# Designing a minibinder against a glutathione S-transferase family protein

The site on this Burkholderiales glutathione S-transferase family protein is largely helical, with greasy side chains lying among charged groups and hydroxyls. A binder has to cover the nonpolar surface without stranding polar atoms that would otherwise bond to water. All structures and outcomes here are computational predictions, and none comes from an experiment.

Target sequence: AIEMWLGETYGVKSGLWPAEGTPERLQAMAWSTWSYVTYGAQLVRLQAARDLGTPDDAHGTAAHKGMDELLSLLDARLAAQPWMLGQSYSLVDLIVASVIGYSAYIGAPVASHPTTLAWLQKVQARPAMQIDA

Starting 73-residue binder: MRRDDDDEDDDEEAEALQRLLRHFARFVRRAPESSSPYVRFLFMILFYFLYEIVRSLEEREEERRRRRRRRRA

Modelled complex:
């Protein structure tokens, strides 16, 4: 919600967020929701298994498989276009790559999806994602 | 430091967002180590998001300044 408000309020002006009423705005909302809710549900399940010290238990294994399947959807989209919304980088790439990158850190099978991995590395190389708070 | 109205509005917006970014960075740094790693990560996404916006507004302002200098030359 906060990212959507910031994108709407400040990101459209700067060219990082699509304008209201465009098909790209619907895609931005859909993929942001996908990353936080759909992919995020599996991520949280894997995190919980790791927190118990049993990342390979039934829940962790199911979460790993679920993320592998979801990464195939992402791989297909990124094979068709260089960025999540098309030919230009946007804040949707930042959102999705951040979630995917964290999932890789906790054991999701991102390395077996080379198109997604290459894209993730491009987004992570941006200065914003290298800044320490 | 003389600027046209569009540049002044962008500078003021960027400065306000810079202040917000500094306050948020302080908040993120104060998060205790006992916080869930995923919760800390969610705050880091918001920080990255805001940083990208601020950088983009600053780059837009610099390009406008370059265009004005070219027109005046």
């Amino acid at each position: 919600a906060i990212e959507m408000w910031l994108g709407e309020t400040y990101g459209v002006k700067s060219g990082l967020w699509p304008a209201e009423g465009t098909p790209e705005r619907l895609q931005a909302m859909a993929w942001s929701t996908w990353s936080y809710v759909t992919y995020g549900a599996q991520l949280v399940r894997l995190q919980a298994a790791r927190d118990l010290g049993t990342p390979d238990d039934a829940h962790g294994t199911a979460a790993h498989k679920g993320m592998d399947e979801l990464l195939s959807l992402l791989d297909a989209r990124l094979a068709a276009q260089p960025w999540m919304l098309g030919q230009s980088y946007s804040l949707v790439d930042l959102i999705v790559a951040s979630v995917i990158g964290y999932s890789a850190y906790i054991g999701a099978p991102v390395a077996s999806h080379p198109t997604t991995l290459a894209w993730l590395q491009k987004v992570q190389a941006r200065p914003a994602m290298q800044i320490d708070a | 430091m003389r600027r046209d109205d569009d540049d002044e509005d962008d500078d003021e917006e960027a400065e306000a967002l810079q202040r917000l970014l500094r306050h948020f960075a302080r908040f993120v740094r104060r998060a205790p180590e006992s916080s869930s790693p995923y919760v800390r990560f969610l705050f880091m996404i918001l920080f990255y998001f805001l940083y990208e916006i601020v950088r983009s507004l600053e780059e837009r302002e610099e390009e406008r300044r370059r265009r004005r200098r070219r027109r005046r030359a």

The starting design had no reliable modelled pose. Each variant was built on the baseline, meaning the best design so far, and compared with it. All replacements are in the binder.

1. F41→M + Y51→R was computed to be favorable and became the baseline. A defined pose emerged, with the binder's second helix placing M41 against target V99 and Y102. Binder R51 rested on target A128 and hydrogen-bonded to the backbone of A128 and Q130. Arginine suits exposed backbone carbonyls, though the two replacements share the credit.

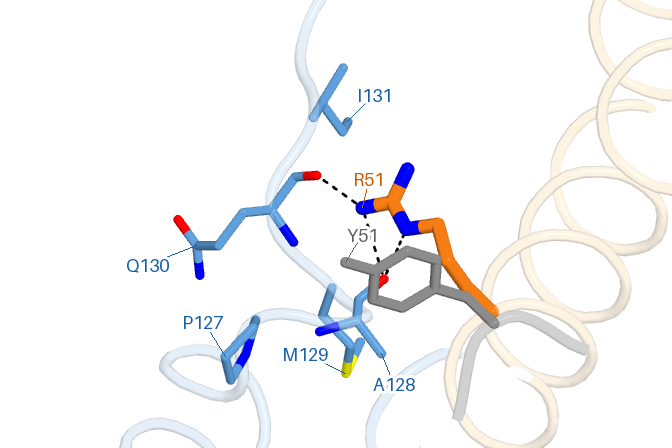
Y51→R near target P127, A128, Q130 and I131, with the old side chain gray, the new one orange and target residues blue. In every panel, a dashed line is a polar contact in that particular model; only those that persist from model to model count as bonds in the text.

2. I53→L, computed to be favorable, was carried forward. Both side chains, on the second helix, packed against target L6, Y10 and L91, so the contacts leave the gain unexplained. Leucine branches farther from the backbone, which may have suited the helix or this hollow better.

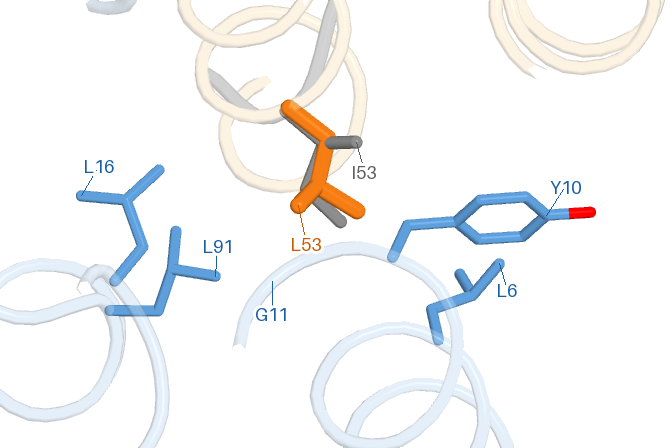
I53→L beside target L6, Y10 and L91.

3. F24→Y + Y48→M was also computed to be favorable and was kept. Position 24, on the first helix, had no lasting target contact before or after. M48 inherited the tyrosine's partners, target L94, M129 and I131, and a flexible nonpolar chain may fit them more easily. Binder R51 gained a hydrogen bond to the target P127 backbone, while binder R55 left target A128.

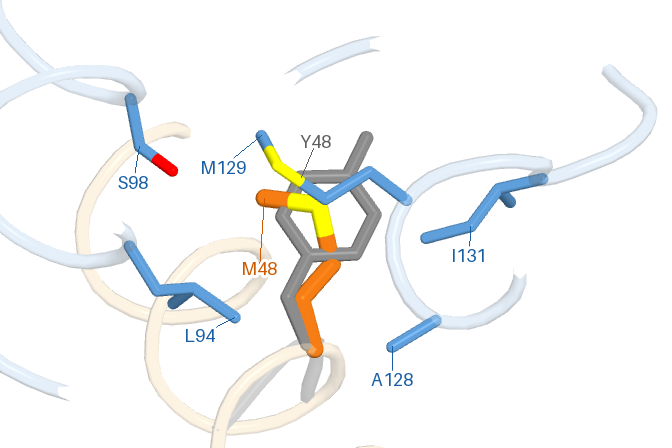
Y48→M among target L94, M129 and I131.

4. F47→M + L53→G was computed to be strongly unfavorable and was dropped. No reliable pose remained. Binder F47 had lain against target I131, and binder L53 against target L6, Y10 and L91. Glycine offers no side chain to fill the latter space, making it the likelier culprit.

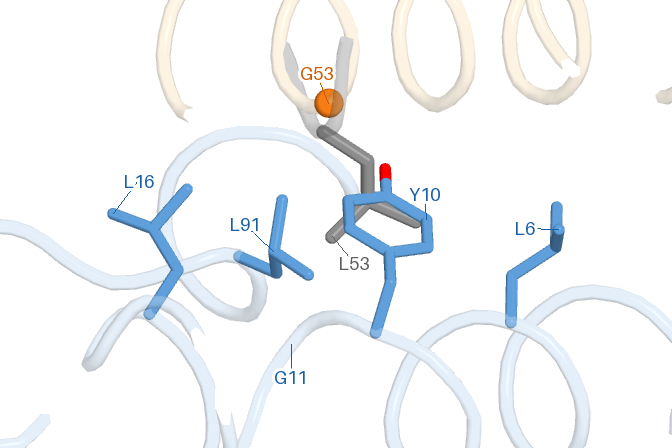
L53→G near target L6, Y10 and L91.

5. For D10→Y + L42→W + M48→S + E52→W, the computed result was strongly unfavorable, and the baseline stood. The pose dissolved. Binder D10 had paired with target K13, L42 had met target Y36, and M48 had covered a nonpolar patch. Binder E52 had formed a salt bridge with target R126 and a hydrogen bond with Y89. Tryptophan cannot supply that charge, but any of the replacements could have contributed.

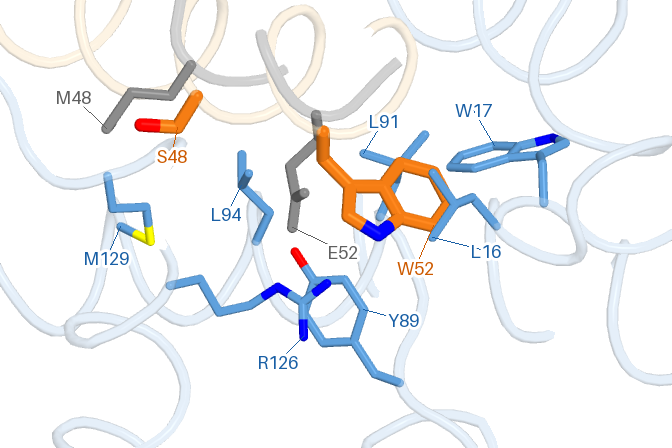
E52→W and M48→S laid onto the earlier design's pose, near target Y89, L94, R126 and M129.

6. P32→R + L46→T + V54→I + S56→G was computed to be favorable, giving a new baseline. Position 46 traded packing on target I2 for a hydrogen bond to target E3, a natural partner for threonine's hydroxyl. G56 gave up serine's bond to target S14 and only grazed S14 and L16. Positions 32 and 54 stayed clear of the target, so any contribution from them was presumably indirect.

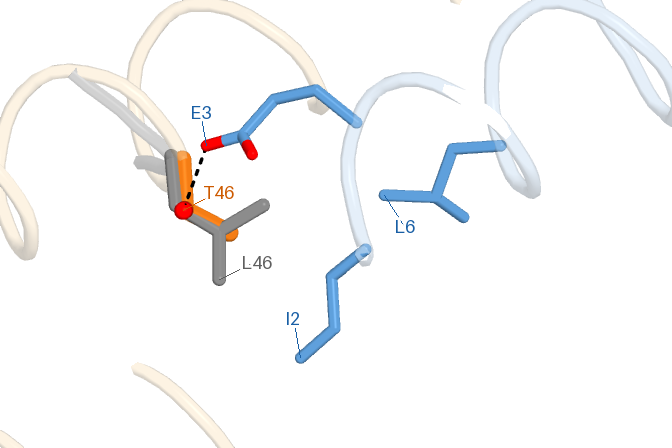
L46→T beside target I2, E3 and L6.

7. E13→N + L17→N proved strongly unfavorable in the computation and was discarded. Both first-helix residues had packed on target Y10, and E13 had formed a salt bridge with target K13. Neither asparagine held a contact, and binder D10 lost its own bridge to K13. Short, polar asparagine covers a ring poorly and may also have weakened the helix.

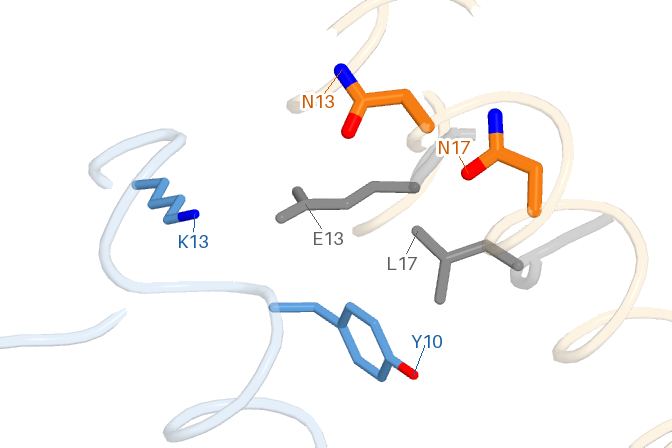
E13→N and L17→N near target Y10 and K13.

8. M41→F + I45→H + F47→V was computed to be favorable and was adopted. H45 kept isoleucine's packing on target Y36, I95 and S98, reached E3, and added hydrogen bonds to Y36 and S98. Its ring can both fill space and satisfy hydroxyls, a plausible source of the gain. The restored F41 touched target S98 as well as V99 and Y102, while V47 only brushed I131. Binder A16, R19 and L20 now met target Y10, and the salt bridges from binder D10 and E13 to target K13 disappeared.

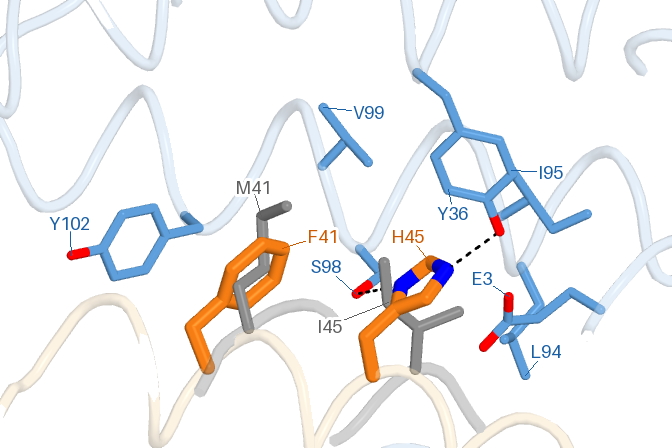
I45→H and M41→F among target E3, Y36, I95, S98, V99 and Y102.

9. E13→Q was computed to be about neutral, so the baseline stayed. The glutamate had scarcely reached target K13, whereas glutamine hydrogen-bonded to it and packed on Y10. Binder L17 returned to target Y10 as A16, R19 and L20 withdrew, suggesting an even exchange between arrangements of the first helix.

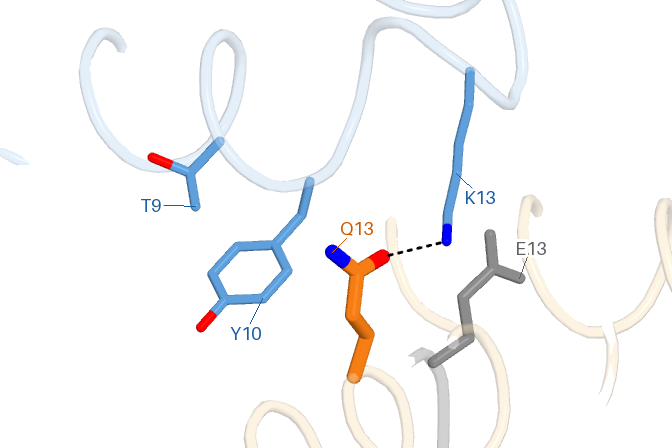
E13→Q near target T9, Y10 and K13.

10. E13→Q + A16→E + Y38→L, computed to be unfavorable, was set aside. Q13 bonded to the target T9 backbone and E16 to target Y10, displacing or replacing the earlier contacts of binder R19 and L20. At position 38, leucine kept target Q47 and a backbone hydrogen bond to Y102, but lost the tyrosine's packing on L43 and Y102. That lost coverage may have outweighed the new bonds.

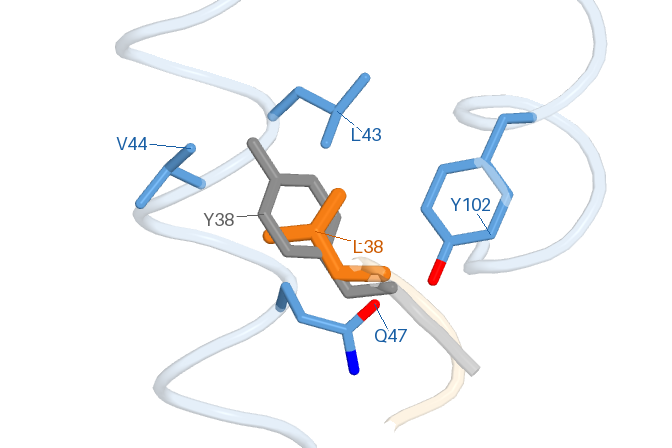
Y38→L beside target L43, V44, Q47 and Y102.

11. F41→H + T46→A + L53→M + G56→S was computed to be strongly unfavorable and was not kept. H41 lost phenylalanine's packing on target S98 and V99 and merely skimmed Y102, while A46 could not bond to target E3. Binder Y38 also slipped off target L43 and Q47. M53 reached farther, to target G11 and S14, and S56 bonded to the S14 backbone, but these additions evidently did not compensate.

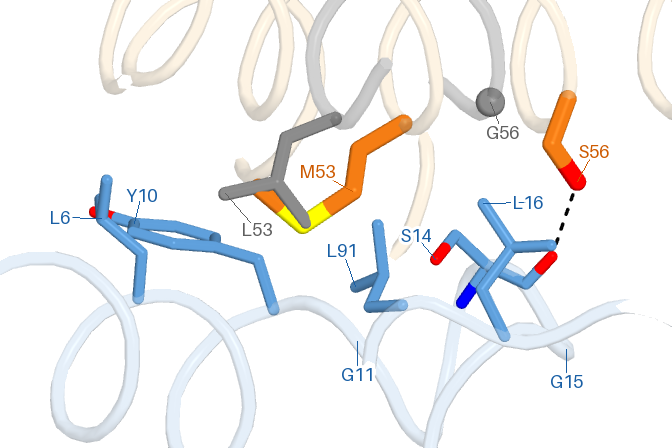
L53→M and G56→S near target L6, Y10, G11, S14 and L91.

12. P37→G made essentially no computed difference, and proline was retained. Either residue only grazed target Y102. Binder Y38 lost its backbone hydrogen bond to Y102, which suggests that this bond mattered little.

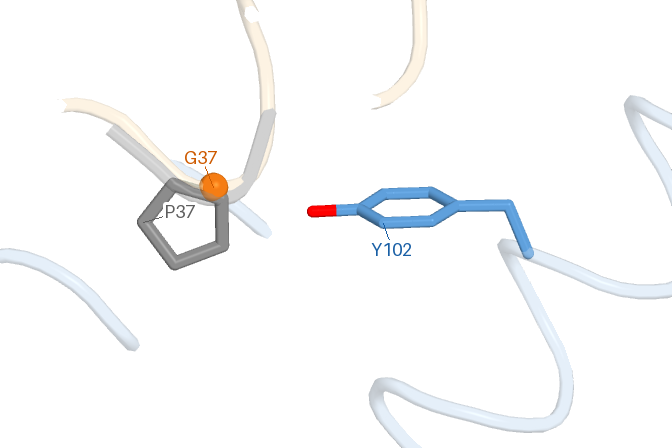
P37→G next to target Y102.

13. The computation found T46→V + L57→S unfavorable, leaving the baseline in place. Valine resembles threonine in shape but lacks the hydroxyl, and the bond to target E3 vanished. S57 lost leucine's light touch on target Y10, and binder R51 came off target I131. The missing hydroxyl is a reasonable explanation, though it was not tested alone.

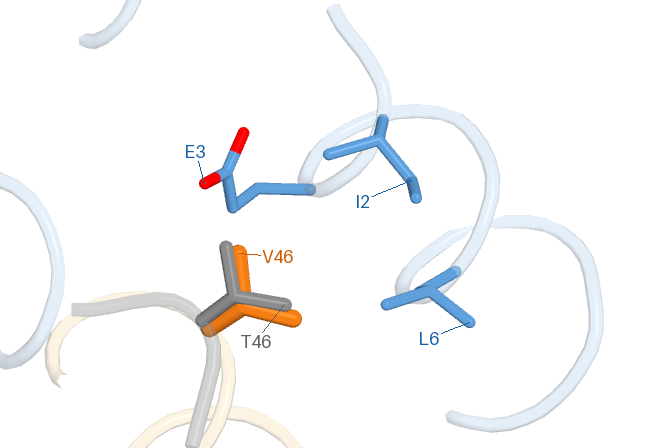
T46→V beside target I2, E3 and L6.

14. D9→W + M48→F + F49→M + R51→H was computed to be unfavorable and was rejected. Position 9 remained marginal to target K13. F48 lost methionine's contacts with target A128 and I131, M49 lost phenylalanine's with target G7 and W17, and H51 lacked arginine's bond to the target P127 backbone. Moving the aromatic ring one position along apparently fitted both patches less well.

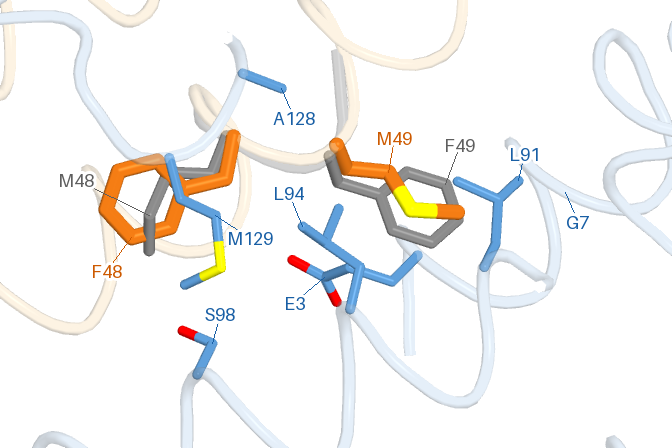
F49→M and M48→F among target E3, G7, L91, L94, A128 and M129.

15. With Y38→H + R51→M + E52→M, the computed outcome was strongly unfavorable, so none was retained. The model no longer settled on a pose. Methionines could reproduce neither R51's bond to the target P127 backbone nor E52's links to target Y89 and R126. Histidine also offered a smaller ring where tyrosine had covered target L43, Q47 and Y102. The blame cannot be divided among them.

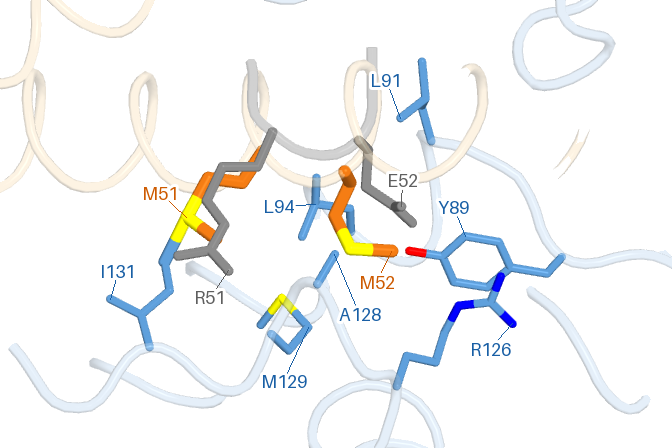
E52→M and R51→M near target Y89, R126, A128 and I131.

16. Y38→L alone was computed to be unfavorable, and tyrosine stayed. Leucine made only glancing contact with target L43, V44, Q47 and Y102, and the backbone hydrogen bond was gone. The first helix also shifted its contacts around target Y10 and K13. The result suggests that position 38 benefits from tyrosine's broad ring, and may account for much of variant 10's decline.

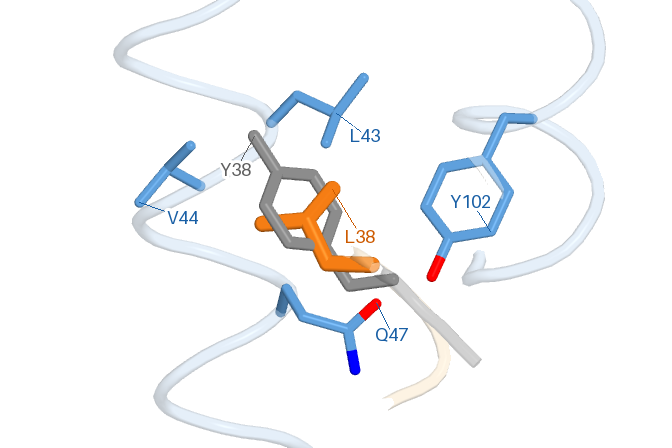
Y38→L among target L43, V44, Q47 and Y102.

17. E13→L + V47→A came out about neutral in the computation and was not adopted. L13 lost the glutamate's faint contact with target K13, while alanine brushed target I131 much as valine had. Binder Y24 reached I131, and binder R51 lost its bond to the target P127 backbone. Neither replaced side chain seemed essential in this baseline.

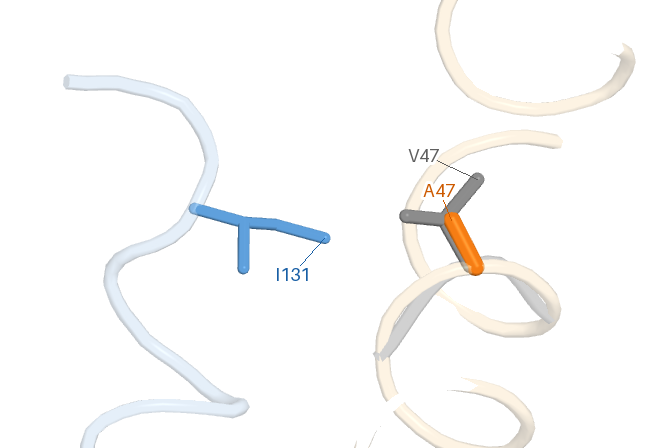
V47→A next to target I131.

The best design overall was variant 8, with a confidently modelled interface and predicted binding far better than that of the start.

Its sequence: MRRDDDDEDDDEEAEALQRLLRHYARFVRRARESSSPYVRFLFMHTVMFLRELIRGLEEREEERRRRRRRRRA

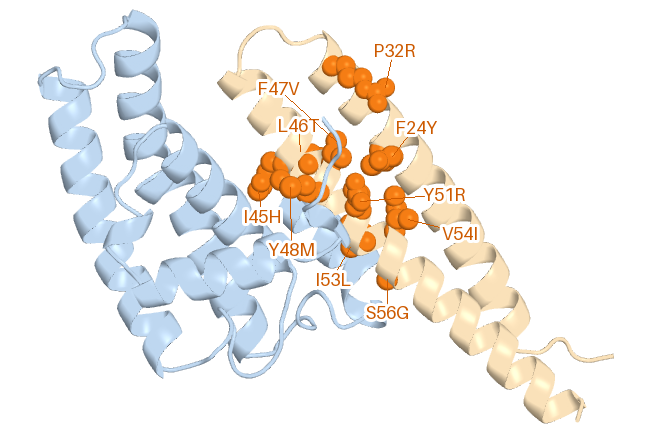
The final complex, with the target pale blue, the binder pale orange and side chains that differ from the start as orange spheres.

The predictions favor an interface carried mainly by the binder's second helix. Its nonpolar contacts come from tyrosine at 38 over target L43, Q47 and Y102, phenylalanine or methionine at 41 against V99 and Y102, and flexible methionine at 48 against L94, M129 and I131. Phenylalanine at 49 spans target L6, W17, L91 and I95, and leucine at 53 sits among L6, Y10 and L91.

Polar partners are favored between these contacts: histidine at 45 for target Y36 and S98, threonine at 46 for E3, arginine at 51 for the backbone around P127, and glutamate at 52 for Y89 and R126. The first helix covers target Y10 in more than one way, and binder positions 13, 37 and 47 tolerated some change.

The models argue against leucine at 38, glycine at 53, paired asparagines at 13 and 17, and removing the polar groups at 46 or 52. Only the preferences at 38 and for leucine over isoleucine at 53 were isolated, so the others remain inferences from combined replacements.